# Designing a minibinder for ribosomal protein uS8

The target is small ribosomal subunit protein uS8 from Nitratidesulfovibrio vulgaris.

Target sequence: MLTDPIADMLTRIRNAHLALHKEVSVPRSKMKESLAAILKQEGYIEDVATEEGSIKLTLKYFKGKPVISGLKRVSKPGRRVYVGMHEIPKVQNGLGICILSTSRGVMDGNSAHESKVGGELLCEIW

Starting binder sequence: QSPVETFVDNVRAALRAFREDVRGVVEDGGGSRREKRRRIRVLLRFFIRYVRDDLEDLEAALRQ

A model of the two together, with the target as the first chain:
């Protein structure tokens, strides 16, 4: 039983990158599927495959280095972070992304701003 | 800080985010009054969900 499944997913990705693994699997959930889809859409991972009970992420490397430079869990159980649309951070001056859970779905910060909604600031990737 | 103080802080933050989103809907020049009401109802449901999450966090902290 996990107290922070999103943090678990991010940690598994980080560890897999340190070991230079080609893929990593995480327990399946709708939230994690949404996060994985955004990572693929933004070019941070190569592919996402949904299996029974798990999600398989195919990790992306460029010249032997992970495309993802950093991963940060922001809002956590016991220390939640909520932002309005005007408080959505610019990760790495726009070179990274943040991901929010909003009333219009799970989306990156730019999409949330365009949709004029804020929400729970889940994580940052760069 | 105590679990109760953390809960209050989190609810305040959720309320500020909700107020900002509602202000955006009200100030939006587009859309009908009916559409704006619908958007606000959706925002309210999410605010309630955030408060529920905060309450669950408080309950978990008090159980320890």
């Amino acid at each position: 039983m996990l107290t922070d499944p999103i943090a678990d997913m991010l940690t598994r990705i980080r560890n897999a990158h340190l070991a230079l693994h080609k893929e990593v699997s995480v327990p399946r959930s709708k939230m994690k599927e949404s996060l994985a889809a955004i990572l693929k859409q933004e070019g941070y991972i190569e592919d996402v495959a949904t299996e029974e009970g798990s999600i398989k992420l195919t990790l992306k490397y460029f010249k032997g280095k992970p495309v993802i430079s950093g991963l940060k869990r922001v809002s956590k159980p016991g220390r939640r972070v909520y932002v309005g649309m005007h408080e959505i951070p610019k990760v790495q001056n726009g070179l990274g992304i943040c991901i929010l859970s909003t009333s219009r779905g799970v989306m990156d910060g730019n999409s949330a701003h365009e949709s004029k909604v804020g929400g729970e600031l889940l994580c940052e990737i760069w | 800080q105590s679990p109760v103080e953390t809960f209050v802080d989190n609810v305040r933050a959720a309320l500020r985010a909700f107020r900002e989103d509602v202000r955006g809907v009200v100030e939006d020049g587009g859309g009908s009054r009916r559409e704006k009401r619908r958007r606000i109802r959706v925002l309210l449901r999410f605010f309630i969900r955030y408060v529920r999450d905060d309450l669950e966090d408080l309950e978990a902290a008090l159980r320890q």

Every structure and outcome here is a computed prediction, and none has been measured in an experiment.

## The helices facing the target's R80 and Y82

Does the binder mutation D57Y weaken or strengthen the starting design's grip on the target?

Prediction: It weakens it. In the parent, meaning the best design so far, D57 on helix 2 lies against the target's P77 and G78, hydrogen bonds to the G78 backbone and forms a salt bridge with R80. With tyrosine there, the binder cannot be placed reliably, plausibly because a bulky neutral ring cannot replace a small carboxylate. The starting design remains the parent.

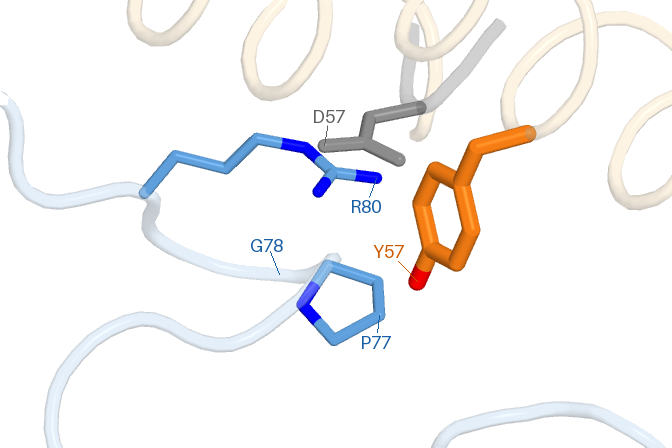
D57Y beside the target's P77, G78 and R80, with the old side chain in gray, the new one in orange and target residues in blue. The close-ups each come from a single predicted structure, whose polar contacts are dashed; only those that persist from model to model count as bonds in the text.

What impact do A14L and R23V together have on binding strength?

Prediction: Binding strength decreases. On the binder's helix 1, A14 rests against the target's Y82, while R23 makes no lasting contact. The variant's position on the target is uncertain. Leucine may crowd Y82, or valine may unsettle the helix, but this design cannot separate the two, and neither is kept.

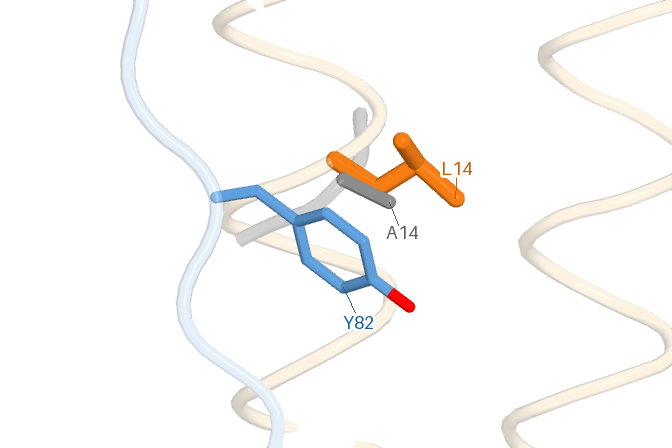
A14L next to the target's Y82.

In short, what is the expected effect of V42A on binding?

Prediction: It should greatly enhance binding. Valine and alanine at this helix 2 position both only graze the target's S103, so the local contact does not explain the gain. Elsewhere, the binder's F46 gains contact with the target's Y82 and S101. The binder's Y50 meets the target's R80 but gives up backbone hydrogen bonds with Y82 and S101, and the binder's E20 leaves the target's G84.

Alanine suits a helix better than beta-branched valine does, which may help helix 2 settle. V42A is carried forward.

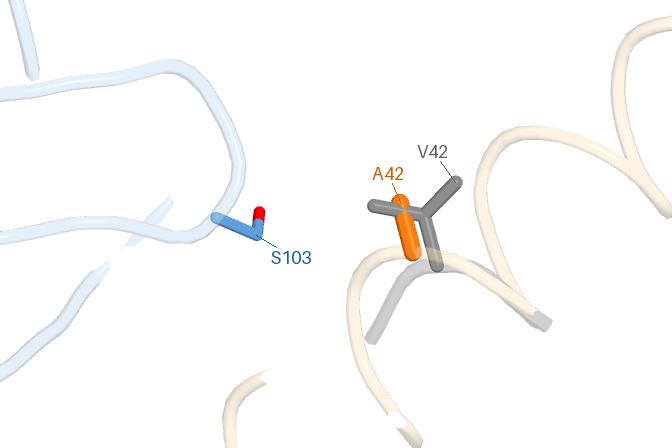
V42A near the target's S103.

Should F46L be considered a gain-of-binding mutation?

Prediction: No, it loses a great deal of binding. The parent's F46, on helix 2, spreads across the target's Y82, S101, T102 and S103, whereas leucine reaches only T102 and S103. The binder's R49 and Y50 gain hydrogen bonds to the target's S101, while its Y50 and D53 come away from the target's R80. A broad, flat ring seems to cover this surface better than a branched chain, so F46 stays.

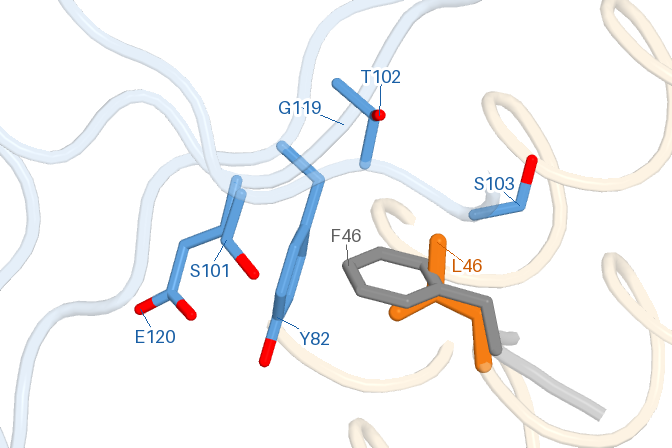
F46L with the target's Y82, S101, T102 and S103.

## The target's loops around G118 and G78

How is binding affected by D21A?

Prediction: Very negatively. D21, on the binder's helix 1, sits against the target's V117 and hydrogen bonds to the backbone of G118. Alanine holds neither contact. The binder shifts, its A17 and F46 both leave the target's Y82, and F46 also loses the target's S101. This suggests that the aspartate, which is retained, helps align the wider interface.

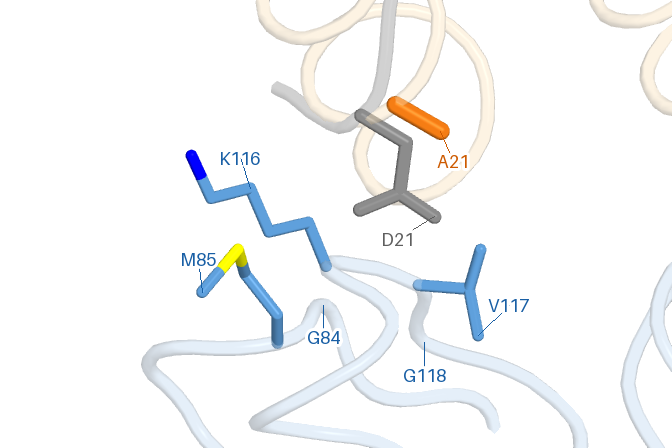
D21A facing the target's G84, V117 and G118.

Would D21L combined with Y50W hurt the binder's grip?

Prediction: Yes, it would weaken binding. Leucine touches the target's G84, V117 and G118, but its side chain cannot make aspartate's hydrogen bond. On helix 2, tryptophan keeps tyrosine's contact with the target's Y82 while trading R80 and E120 for G119. The missing hydrogen bond is a plausible cost, though either mutation could be responsible. Both are dropped.

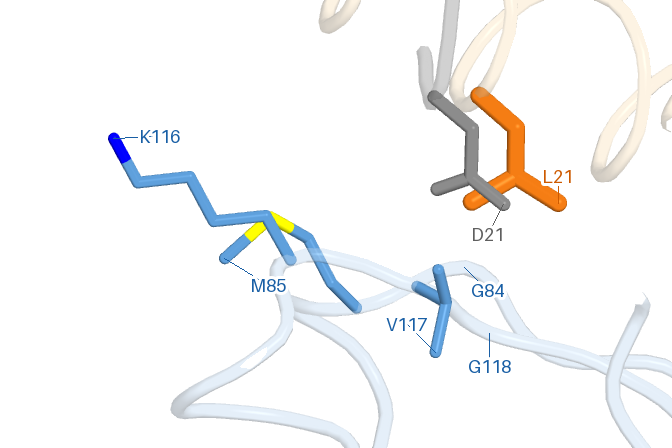
D21L beside the target's G84, V117 and G118.

Does D21W loosen or tighten the binder's hold?

Prediction: It loosens it severely. The parent's aspartate fits against the target's V117 and G118, but no dependable bound arrangement emerges for tryptophan. Small, medium and large nonpolar replacements have all appeared in poorer designs, which points to the hydrogen bond mattering more than size. D21 stays.

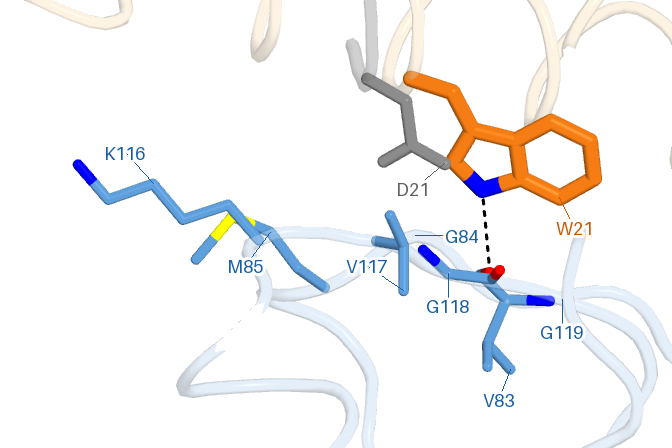
D21W among the target's V83, G84, V117 and G118.

What does D57V do to binding strength?

Prediction: Binding strength falls sharply. Valine is close to aspartate in size, yet its side chain can neither pair with the target's R80 nor accept a hydrogen bond from the G78 backbone. The modelled complex is too uncertain to show new contacts, so the lost polar chemistry is only a likely cause. The parent stands.

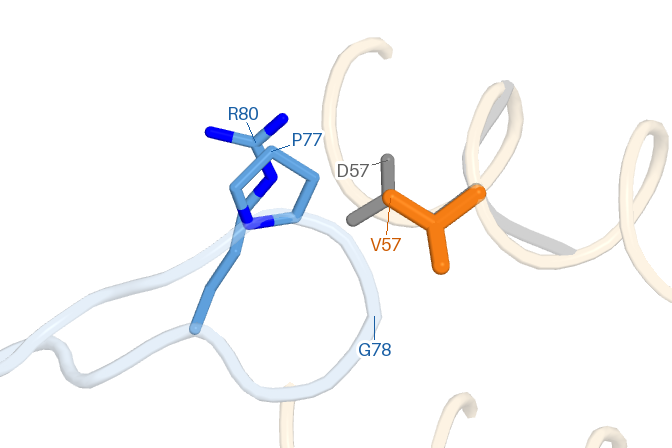
D57V, laid onto the parent's pose, with the target's P77, G78 and R80.

Briefly, what effect should we expect from D57P?

Prediction: It should greatly diminish binding. Proline removes the carboxylate that holds the target's G78 and R80, and the binder has no convincing placement. Proline may also distort helix 2, although the other losses at this position need no such explanation. The mutation is set aside.

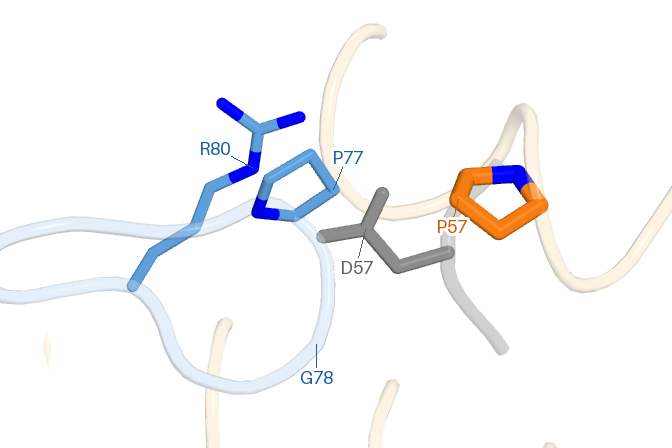
D57P next to the target's P77, G78 and R80.

Does D57W count as a gain-of-binding variant?

Prediction: No, it loses binding heavily. Tryptophan offers ample surface in exchange for aspartate's salt bridge and hydrogen bond, but again yields no trustworthy complex. Tyrosine, valine, proline and tryptophan differ widely in shape and all lack a negative charge, so the target's R80 probably favors an acidic partner. D57 is retained.

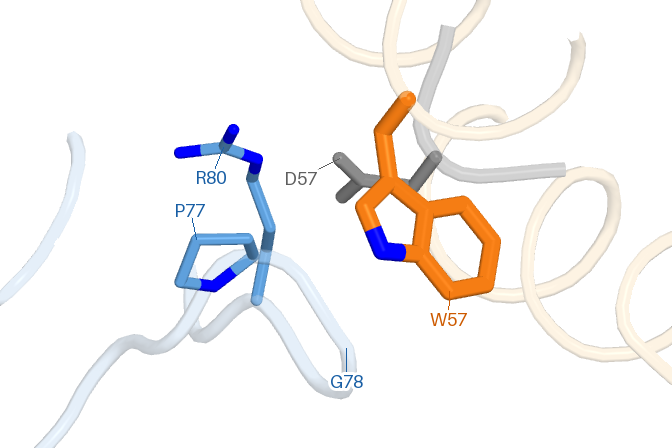
D57W by the target's P77, G78 and R80.

## The target's Y82 strand and the nearby glutamates

How does binding respond to L43A together with Y50K?

Prediction: Positively. The binder's Y50 lies against the target's R80, Y82 and E120. Lysine keeps the Y82 contact and forms a salt bridge with E120, a natural role for a hydrocarbon chain with a positive tip. On the same helix, L43 only brushes the target's S103 and V117, and alanine brushes just S103. The binder's D54 also regains a hydrogen bond to the target's Y82.

The salt bridge is an attractive explanation, but neither mutation is tried alone. Both enter the parent.

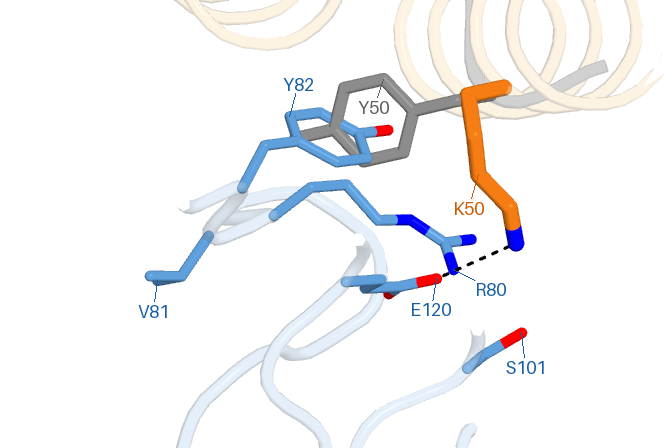
Y50K with the target's R80, Y82 and E120.

Would A17I hurt the binder's grip on the target?

Prediction: No, it would improve it. On helix 1, alanine scarcely reaches the target's Y82, V83 and G84, while isoleucine nestles against Y82, V83 and G118. The larger hydrophobic side chain appears to fill spare room. The binder's N10 also meets the target's R80, and the binder's R16 pairs with the target's E87, although some packing by the binder's E20 and D54 is lost. A17I is carried forward.

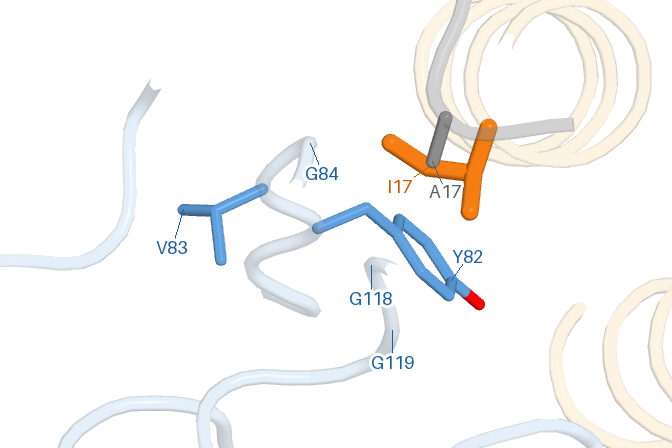
A17I among the target's Y82, V83, G84 and G118.

Do A14F and K50N together weaken or strengthen the grip?

Prediction: They weaken it greatly. Both positions still touch the target's Y82, but the short, neutral asparagine loses lysine's salt bridge to the target's E120. The binder's A13 and I17 also come off Y82, perhaps displaced by the phenylalanine ring. Lost charge pairing, crowding or both could account for the drop, and neither mutation is kept.

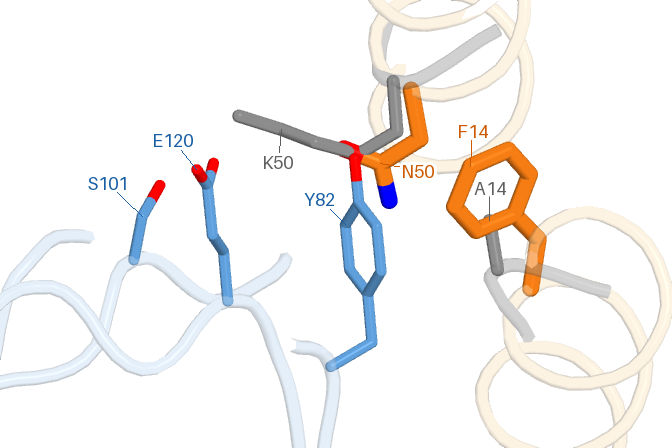
K50N and A14F with the target's Y82, S101 and E120.

What is the impact of R16Y on binding strength?

Prediction: Binding strength decreases. R16 on helix 1 forms a salt bridge with the target's E87, which tyrosine merely skims. A new contact between the binder's N10 and the target's Y82 apparently does not make up for the lost positive charge. R16 stays.

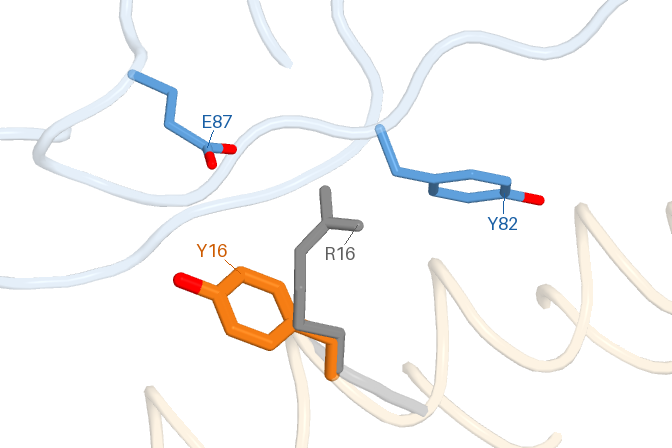
R16Y near the target's Y82 and E87.

## The binder's loop and the helices on either side

How is binding affected by G31L?

Prediction: Positively. Position 31 lies in the loop between the binder's helices, and neither glycine nor leucine keeps any contact with the target, so the interface offers no explanation. Replacing a flexible glycine might steady the binder's fold, but that is conjecture. G31L joins the parent.

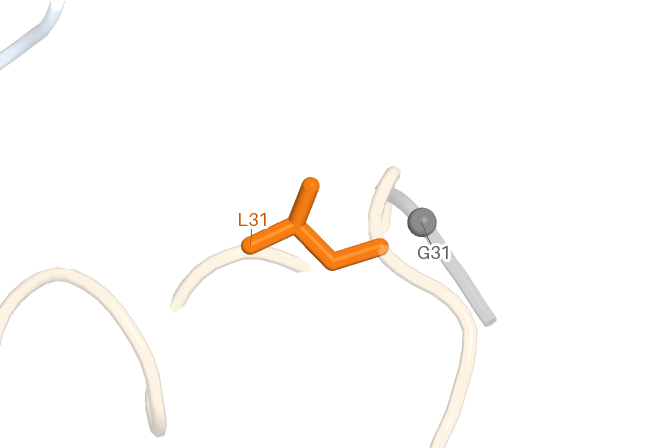
G31L in the binder, with no target residue close enough to be drawn.

Is A42K a gain-of-binding mutation?

Prediction: No, its effect is about neutral. Lysine, like alanine, only grazes the target's S103. Since a long side chain is tolerated, valine's earlier disadvantage may owe more to its branching within a helix than to its size. The parent keeps A42.

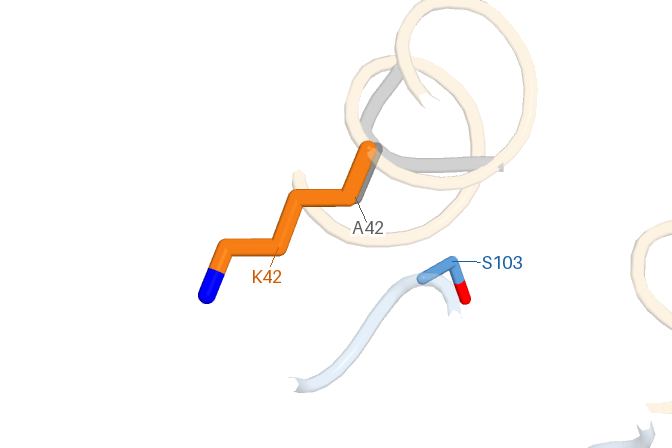
A42K beside the target's S103.

How is binding changed by R16K?

Prediction: It hardly changes. Lysine preserves arginine's salt bridge with the target's E87. Set beside the tyrosine result, this suggests that positive charge matters more here than the group that carries it. R16 remains.

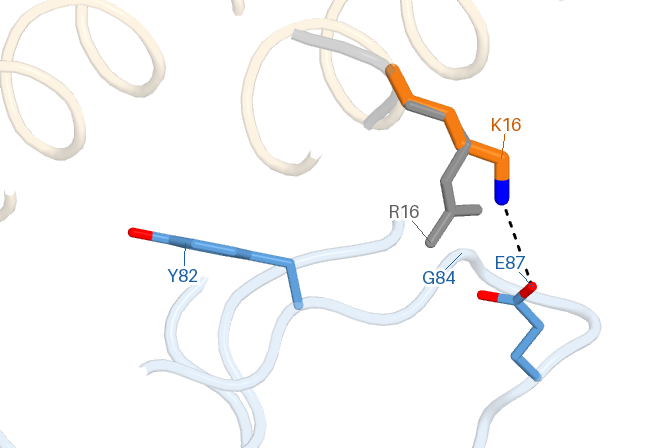
R16K with the target's Y82, G84 and E87.

Would F46R hurt the binder's hold on the target?

Prediction: Yes, it would weaken binding drastically. In this parent, F46 covers the target's S101, T102, S103 and G119, while the arginine variant cannot be positioned with confidence. As with leucine, the loss of the aromatic ring is a likely cause, and burying a charge may add to the cost. F46 is retained.

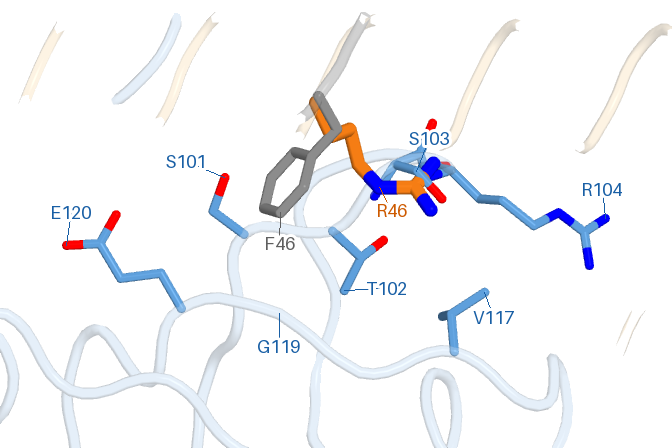
F46R, laid onto the parent's pose, with the target's S101, T102, S103 and G119.

Does K50R weaken or strengthen the binder's grip?

Prediction: Neither, the grip is essentially unchanged. Arginine lies against the target's Y82 and pairs with E120 just as lysine does, so either long, positive side chain seems to serve. The parent keeps K50.

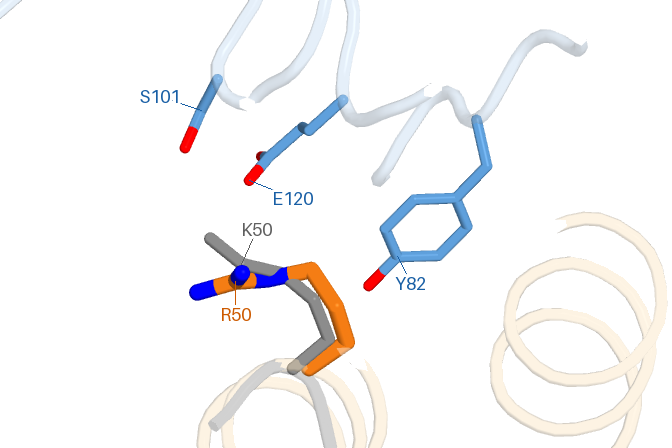
K50R next to the target's Y82, S101 and E120.

## The whole interface

The best design carries A17I, G31L, V42A, L43A and Y50K. Its interface is modelled with confidence, and it is predicted to bind far better than the starting design.

Final binder sequence: QSPVETFVDNVRAALRIFREDVRGVVEDGGLSRREKRRRIRAALRFFIRKVRDDLEDLEAALRQ

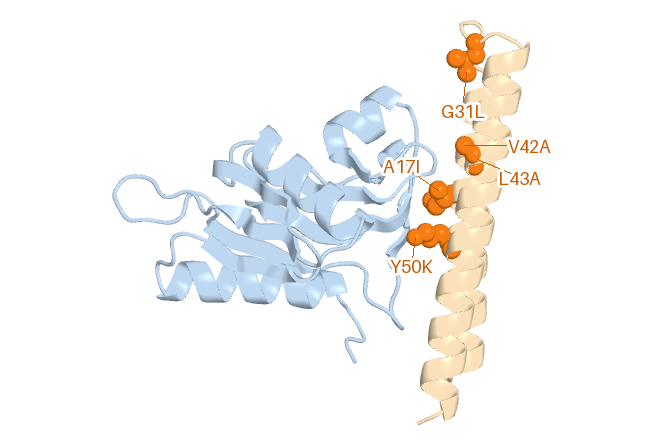
The final complex, with the target in pale blue, the binder in pale orange and the side chains that differ from the start as orange spheres.

The predictions favor a binder anchored by two aspartates and an aromatic ring. D21 hydrogen bonds to the target's G118 backbone, D57 engages the target's G78 backbone and R80, and F46 covers the target's S101 to S103. Every design that replaces one of them is expected to bind less well.

Around these anchors, the predictions favor a hydrophobic isoleucine at binder position 17, against the target's Y82 and V83. Binder positions 16 and 50 suit either lysine or arginine, opposite the target's E87 and E120 respectively. Alanine or lysine looks preferable to valine at binder position 42, and leucine to glycine at 31, though direct contacts explain neither preference. Alanine at 43 is supported only in combination with K50.

The changes to avoid, by these predictions, are removing either anchoring carboxylate, giving up the ring at 46 and neutralizing the positive partners of the target's glutamates. Bulk at binder position 14, beside the target's Y82, also looks risky, although that warning and the case for charge at 50 both rest on paired mutations.